# Substitutions in a minibinder against 2-succinyl-6-hydroxy-2,4-cyclohexadiene-1-carboxylate synthase

The target is 2-succinyl-6-hydroxy-2,4-cyclohexadiene-1-carboxylate synthase from Actinomycetes.

Target sequence: MSVAGPEDRVLPTPALAGHGSGVQLLDYDAVPGRSGAGGAPGSMLLLHGFGGDKTQLRPIGDALCPPGSVAVHPSLRAHGDSHQPAWGYSVLDFSADLHRVADILPDEVHLVGYSYGGLVAAVSAVTWGASRVRSLVVIDQSFDAHPALHEADEWAEGSLLRWTYDFGHLPDLLERLGVPVLVLAGADSRNILPDERERLAARGGTLRLETIRGSHADCYRNTAEITAAMRDFYQNGFPGIPGREIAEEGEVA

Starting binder sequence: MTMSKEELVEFAKKALEKHPDDNDLKDLLIMVEEMNEKMLKYIEIEPEAFDTEGAIAFMEKKLKE

Co-folded model of the target and the binder:
């Protein structure tokens, strides 16, 4: 069988996902939502950071995915029980994997990503489009081109992936697309630095920044603080953004 | 991209002719064939978003095997 994971964790497999690859589907859990009031306005796709797996953000999905929706928690390629191909460790390779998983969701999703998963989520929002990605939460991932931000450099030296990247253009692209964005920055983070936090906080538009306790490595575990900020974002982050309309061509920057 | 989408597709197909059961080459072909206009425009903005040089090197290695 080409379907990844246990049968009770798997929705019907898209025929395209198995084109020649025995593991092109990521291992994932699809968890029916059971949140109380104030959660996400729909289905969620939650992406872990380097070295994590599908369980890393499970408490966040459990707290916020509403009844009638689904929280999907994949393990990224080369993580958990997902495939580890011999090549293809650019951000678009990760995003393409997720697009195949997202085909099991309703047309619209709310993306949440921690660390590198936050970067993958942001690129997915840009490349999938605002009609598909209705909001984005990024937990402690810098968009700046600073080599010192590369925990991935150590991971990349042990893998086929090498990259140096500057994603500082992403906030502007997301704003042009009209995707509401919440950035959660750890107070002690050495990934998203105070200067970047100040620049993000000063933006007037669809991106909000909130500070949470913790360092890059542990802030994601602060579930109560994270979900409180996310509830505020889901309830107040979309209303009152003047002139927010998604033109059909606004998704193509 | 230093090589167009069409050129990458043809290169992947050549590598697959030599290694028809190679799942990584099949996934590479699918990835490149499924690149849409939004992805291609994003690669113009951020070329590091897709490792064109690494894909070429991987296919070259397979052709030498």
């Amino acid at each position: 069988m080409s379907v990844a994971g246990p049968e009770d964790r798997v929705l019907p497999t898209p025929a395209l996902a198995g084109h020649g690859s025995g593991v092109q589907l990521l291992d994932y859990d699809a968890v029916p939502g059971r949140s109380g009031a104030g959660g996400a306005p729909g289905s969620m796709l939650l992406l872990h950071g380097f070295g994590g797996d599908k369980t890393q953000l499970r408490p966040i999905g459990d707290a916020l995915c509403p009844p009638g929706s689904v929280a999907v928690h994949p393990s990224l390629r080369a993580h958990g029980d997902s495939h580890q191909p011999a090549w293809g460790y650019s951000v678009l390779d990760f995003s393409a994997d997720l697009h195949r998983v997202a085909d099991i969701l309703p047309d619209e999703v709310h993306l949440v990503g921690y660390s590198y998963g936050g970067l993958v989520a942001a690129v997915s929002a840009v490349t999938w489009g605002a009609s598909r990605v209705r909001s984005l939460v990024v937990i402690d991932q810098s968009f700046d081109a600073h080599p010192a931000l590369h925990e991935a450099d150590e991971w990349a030296e042990g893998s086929l992936l090498r990259w140096t990247y500057d994603f500082g253009h992403l906030p502007d692209l997301l704003e042009r697309l009209g995707v509401p964005v919440l950035v959660l920055a750890g107070a002690d983070s050495r990934n998203i630095l105070p200067d970047e936090r100040e620049r993000l906080a000063a933006r007037g538009g669809t991106l909000r920044l909130e500070t949470i306790r913790g360092s890059h490595a542990d802030c994601y575990r602060n579930t109560a603080e994270i979900t409180a900020a996310m509830r505020d974002f889901y309830q107040n982050g979309f209303p009152g953004i003047p002139g927010r309309e998604i033109a059909e061509e606004g998704e193509v920057a | 991209m230093t090589m167009s989408k069409e050129e990458l597709v043809e290169f992947a197909k050549k590598a697959l002719e030599k290694h028809p059961d190679d799942n990584d080459l099949k996934d590479l072909l699918i990835m490149v064939e499924e690149m849409n206009e939004k992805m291609l425009k994003y690669i113009e903005i951020e070329p590091e978003a897709f490792d064109t040089e690494g894909a070429i090197a991987f296919m070259e290695k397979k052709l030498k095997e």

All structures and binding outcomes here are computed predictions, not measurements.

## Variant 1

If the binder undergoes N23E+M39R+E46L, its complex with the target is predicted to form far less readily. Originally, binder N23 grazes target G22, M39 in helix 3 rests against target T127, and loop residue E46 lies against target F167 and H169. The variant cannot be placed reliably on the target, and the three effects cannot be separated. The starting sequence remains the working design.

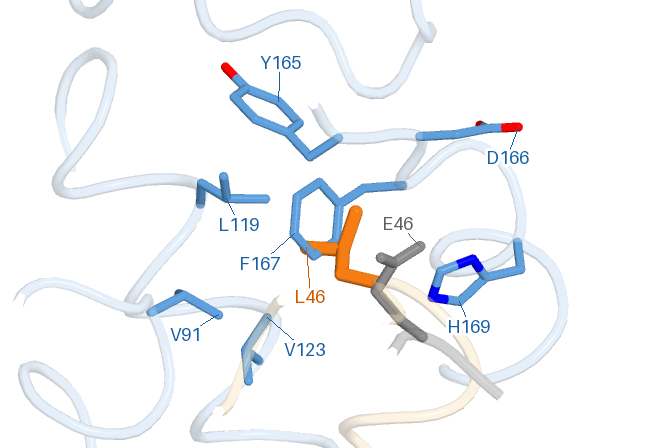
E46L, overlaid on the earlier pose near target F167 and H169, with the old side chain gray, the new one orange and target residues blue. Only one of the repeated predictions is pictured each time, with dashes for its possible hydrogen bonds; some don't hold up in repeat predictions, and the text doesn't count them.

## Variant 2

The predicted outcome of N23M+D27K+E46Y is a gain in binding. In helix 2, M23 meets target V23, and the longer K27 reaches target V23, L25 and H83, where aspartate made only glancing contact. Y46 keeps target H169 but gives up F167. The binder also shifts, pairing its E34 with target R100 in a salt bridge and bringing its Y42 against target L92. Added nonpolar contact may help, though no single substitution can be credited. All three enter the working design.

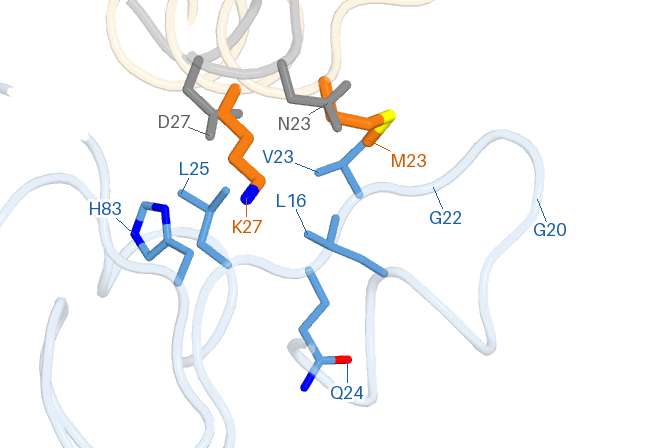
D27K and N23M near target V23, L25 and H83.

## Variant 3

The model suggests that M31E leaves affinity higher than before. Methionine at this helix 2 position touches target A96. Glutamate keeps that contact, adds target W87 and D93, and forms a salt bridge with target R77. The new charge pair plausibly outweighs repulsion from D93. M31E is carried forward.

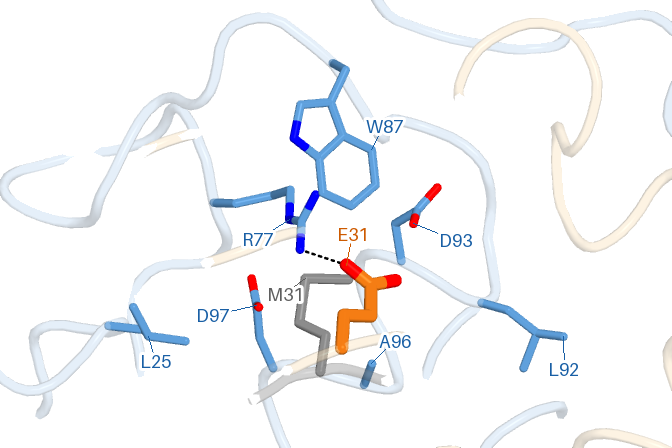
M31E among target R77, W87, D93 and A96.

## Variant 4

With D51H, the complex is expected to form far less readily. Binder loop residue D51 hydrogen-bonds through its backbone to target S90, whereas the variant has no dependable binding geometry. Histidine offers the same backbone groups, so the aspartate side chain may matter for the loop's shape or charge. D51 stays.

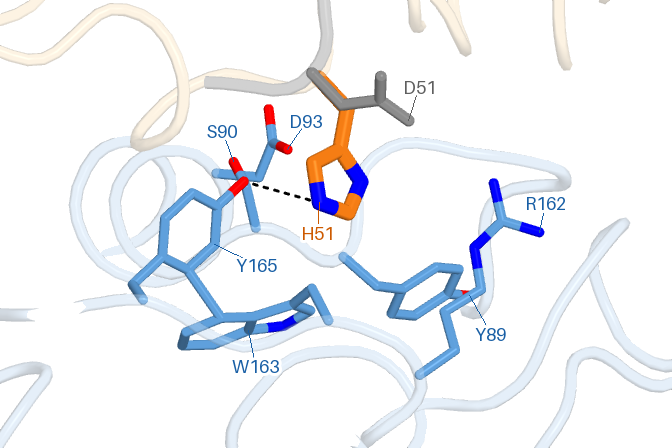
D51H near target Y89, S90 and D93.

## Variant 5

The computed outcome of L28I is a large loss of binding. Both side chains reach from helix 2 to target W87, and binder A55 even gains contact with that tryptophan, so the contacts do not explain the loss. Isoleucine branches closer to the backbone and may fit this helical site less well. L28 is retained.

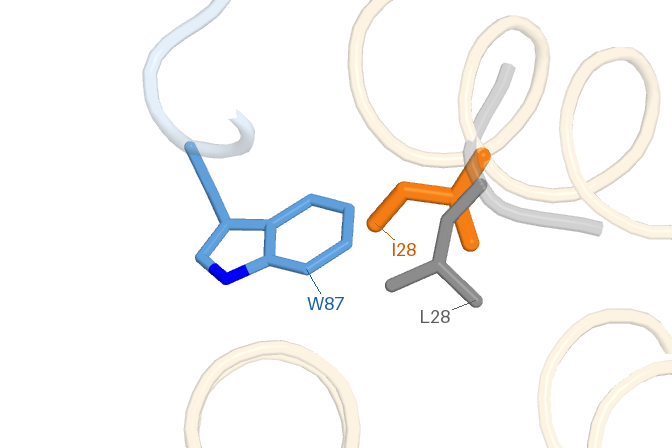
L28I beside target W87.

## Variant 6

The model suggests that D24L+L28T+Y42L leaves affinity far lower than before. In the working design, D24 in helix 2 hydrogen-bonds to the backbone of target A86, and L28 touches target W87. Y42 in helix 3 lies against target V123, V126 and T127 and hydrogen-bonds to target H169. Leucine can supply neither side-chain bond, and threonine offers W87 less nonpolar surface. Any of these changes could matter, but no trustworthy complex emerges. The variant is discarded.

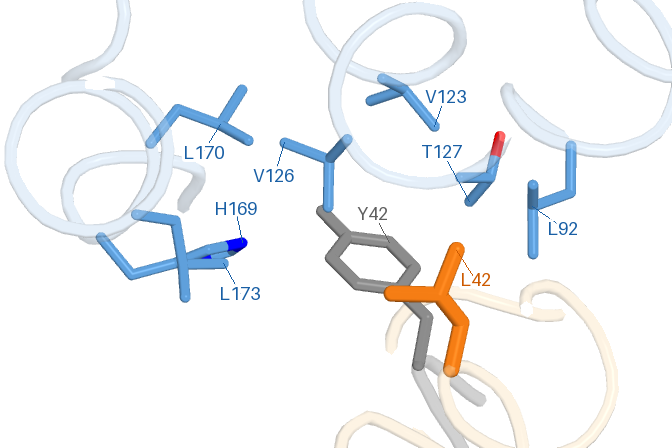
Y42L, overlaid on the earlier pose near target V123, V126, T127 and H169.

## Variant 7

If the binder undergoes D24Y+L28W+Y42V, the complex is predicted to form far less readily. Its placement is again uncertain. Large rings at binder positions 24 and 28 may crowd the target loop from P85 to W87, while valine is probably too short to replace the binder's Y42. The working design is unchanged.

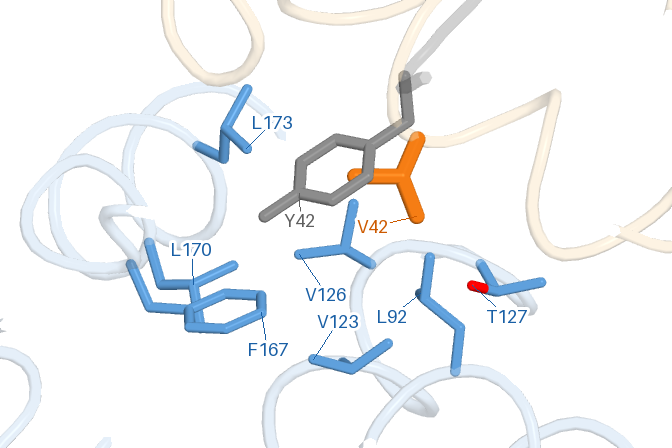
Y42V near target L92, V123, V126 and T127.

## Variant 8

The modelled outcome of E31K+Y42Q+A49L is a large loss of binding. E31K reverses the charge that pairs with target R77, Y42Q removes the ring lying against target V123 and V126, and A49L enlarges a loop residue whose backbone hydrogen-bonds to that of target L92. Each is a plausible cause, and there is no credible bound structure to distinguish them. None is kept.

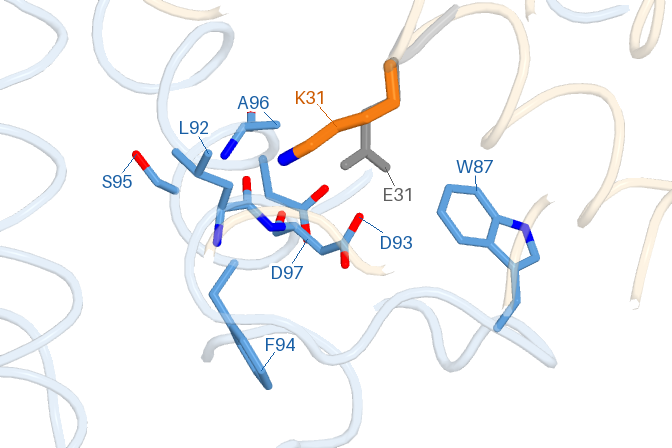
E31K, overlaid on the earlier pose near target W87, D93 and D97.

## Variant 9

The model suggests that K38N+Y42F+E48H leaves affinity about where it was. N38 in helix 3 adds a hydrogen bond to the backbone of target T127, and loop residue H48 meets target D166 and F167, where glutamate only skimmed the surface. As the binder shifts, F42 loses the bond to target H169 but gains contact with target L92, F167, L170 and L173. Gains and losses may cancel. The working design stays as it is.

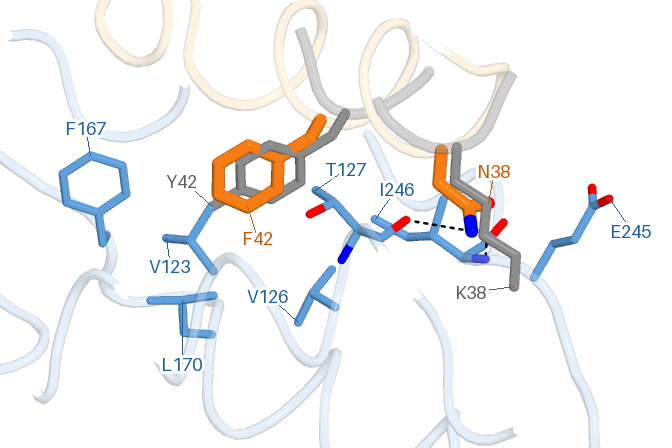
Y42F and K38N near target V123, T127, F167 and L170.

## Variant 10

With M23L+A49V+F58Q, the complex is expected to form far less readily. Binder position 23 makes little contact before or after. V49 preserves the backbone bond to target L92 and also touches target V91. In helix 4, Q58 keeps target W87 but loses A86. Losing an aromatic partner for W87 or crowding the binder loop could be responsible. The substitutions are dropped.

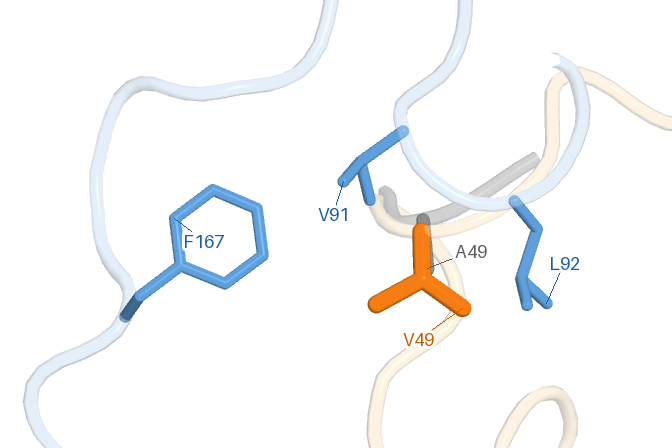
A49V beside target V91, L92 and F167.

## Variant 11

The predicted outcome of A49H is a loss of binding. Histidine keeps the backbone bond to target L92, but trades alanine's close fit against that leucine for contact with target V91 and F167. This suggests that the site suits a small side chain, consistent with the variants containing A49L and A49V. Alanine stays.

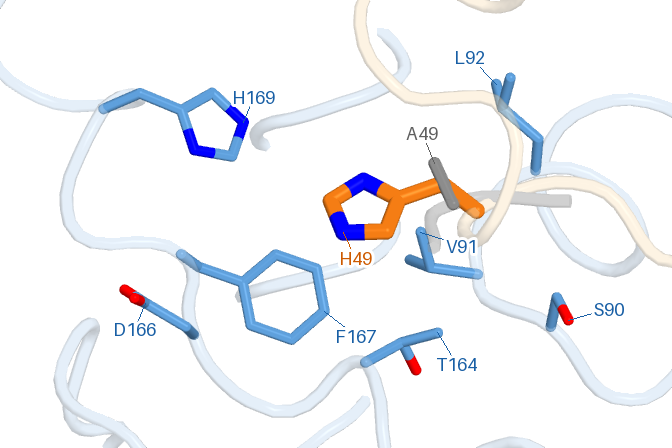
A49H near target V91, L92 and F167.

## Variant 12

The model suggests that I30A+K38N+E48H leaves affinity higher than before. Position 30 in helix 2 remains at the fringe of the interface, and N38 touches target T127 as lysine did. H48 replaces a marginal glutamate, lying against target W163 and D166 and bonding through its backbone to target S90. Binder D24 gains a hydrogen bond to target H83, while binder K27 moves from H83 toward target P85 and the like-charged R77.

Variant 9 shares K38N+E48H, so I30A may help here, or Y42F may have masked a benefit there. All three substitutions join the working design.

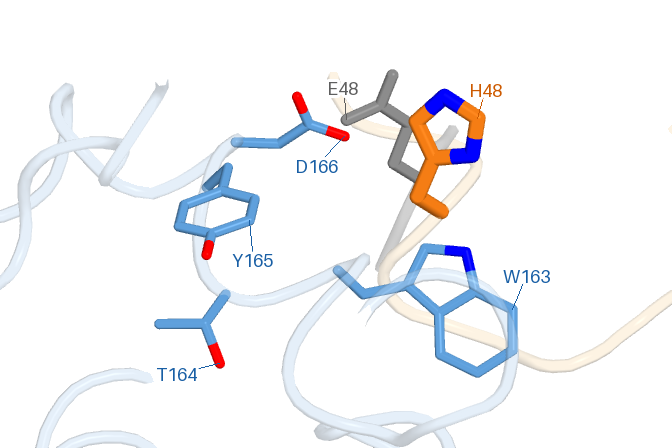
E48H beside target W163, T164, Y165 and D166.

## Variant 13

If the binder undergoes F58Y, its complex is predicted to form less readily. Either ring contacts target A86 and W87, and binder N38 gains a bond to the backbone of target T127, so the contacts leave the loss unexplained. A polar group may be unwelcome at binder position 58, which would also fit the variant containing F58Q. F58 is retained.

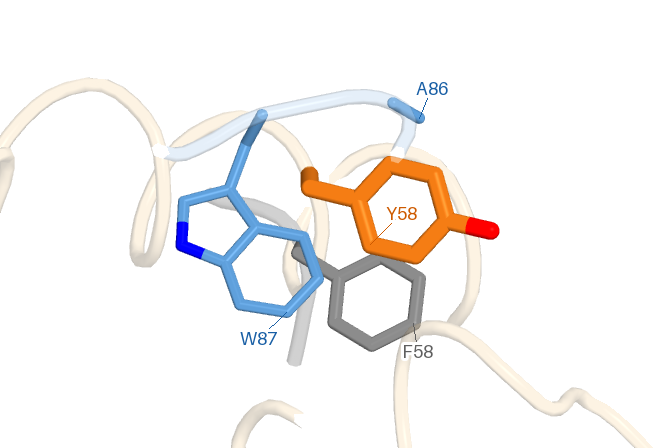
F58Y beside target A86 and W87.

## Variant 14

The computed outcome of K27D is no real change in binding. Lysine forms a salt bridge with target D97 but sits near positive target R77. Aspartate instead pairs with target R77 and R100 but sits near negative D97. This mixed patch appears to offer either charge both attraction and repulsion. The working design keeps K27.

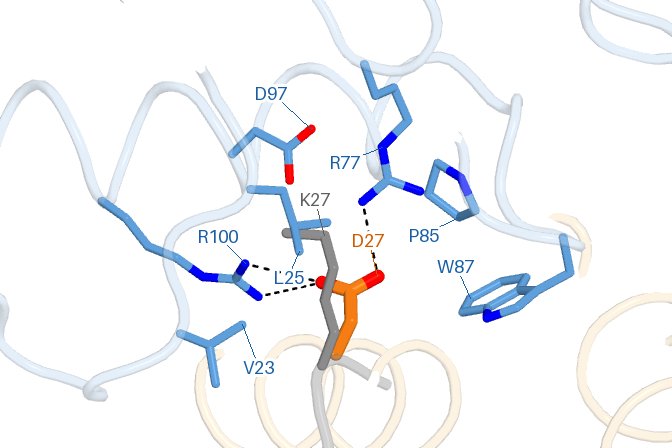
K27D among target R77, D97 and R100.

## Variant 15

The model suggests that K27D+L28V+Y42F leaves affinity far lower than before. D27 now bonds to target Q24, V28 still touches target W87, and F42 exchanges target H169 for F167. Binder D24 loses its bond to target H83, and binder E31 its salt bridge with target R77. K27D alone is neutral and Y42F appears in a neutral variant, so suspicion falls on L28V, which branches near the backbone as L28I does. Its effect is not isolated, however. The variant is rejected.

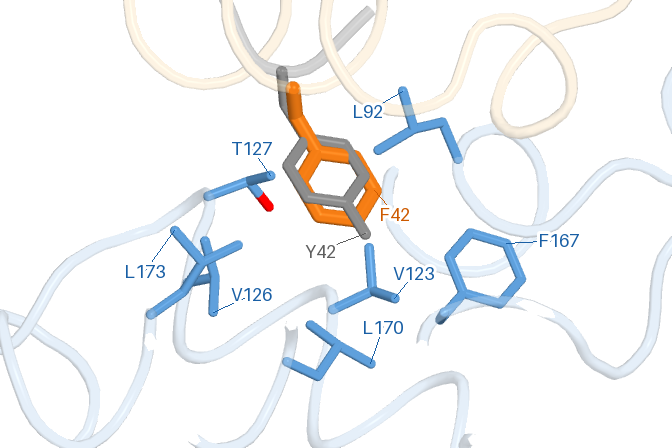
Y42F near target V123, V126, F167 and L170.

## The final design

Variant 12 is the best overall and is predicted to bind far better than the start. It carries N23M+D27K+I30A+M31E+K38N+E46Y+E48H.

Final sequence: MTMSKEELVEFAKKALEKHPDDMDLKKLLAEVEEMNENMLKYIEIYPHAFDTEGAIAFMEKKLKE

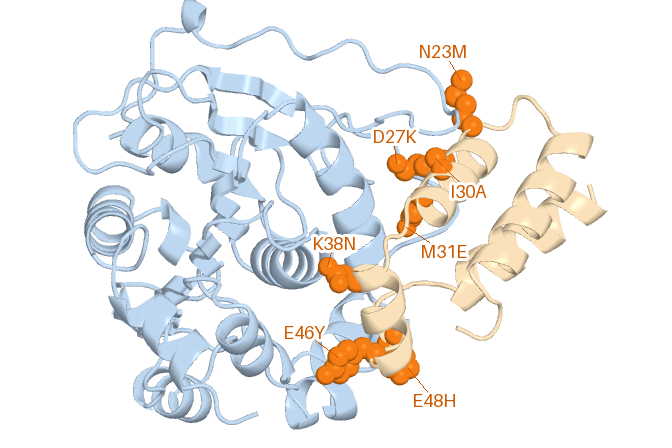
The final complex, with the target pale blue, the binder pale orange and side chains that differ from the start as orange spheres.

## What the target wants from a binder

Around target W87, the predictions favor leucine at binder position 28 and phenylalanine at 58, where even close relatives fare worse. Nearby, they favor glutamate at binder position 31, paired with target R77, the only gain traced to a single substitution. Binder D24 supplies hydrogen bonds to the same target loop that holds W87, while binder position 27 accepts lysine or aspartate.

Along target G88 to D93, the predictions favor a binder loop that bonds through its backbone, with a small alanine at 49 and aspartate at 51. An aromatic ring at binder position 42 appears to suit the nonpolar patch of target V123, V126, L170 and L173, although that position changes only alongside others.

In the binder, the predictions argue against branching near the backbone at 28, bulk at 49, histidine at 51 and polar groups at 58. On the weaker evidence of combined substitutions, they also discourage a positive charge at 31, replacing D24 with a large nonpolar or aromatic residue, and removing the ring at 42.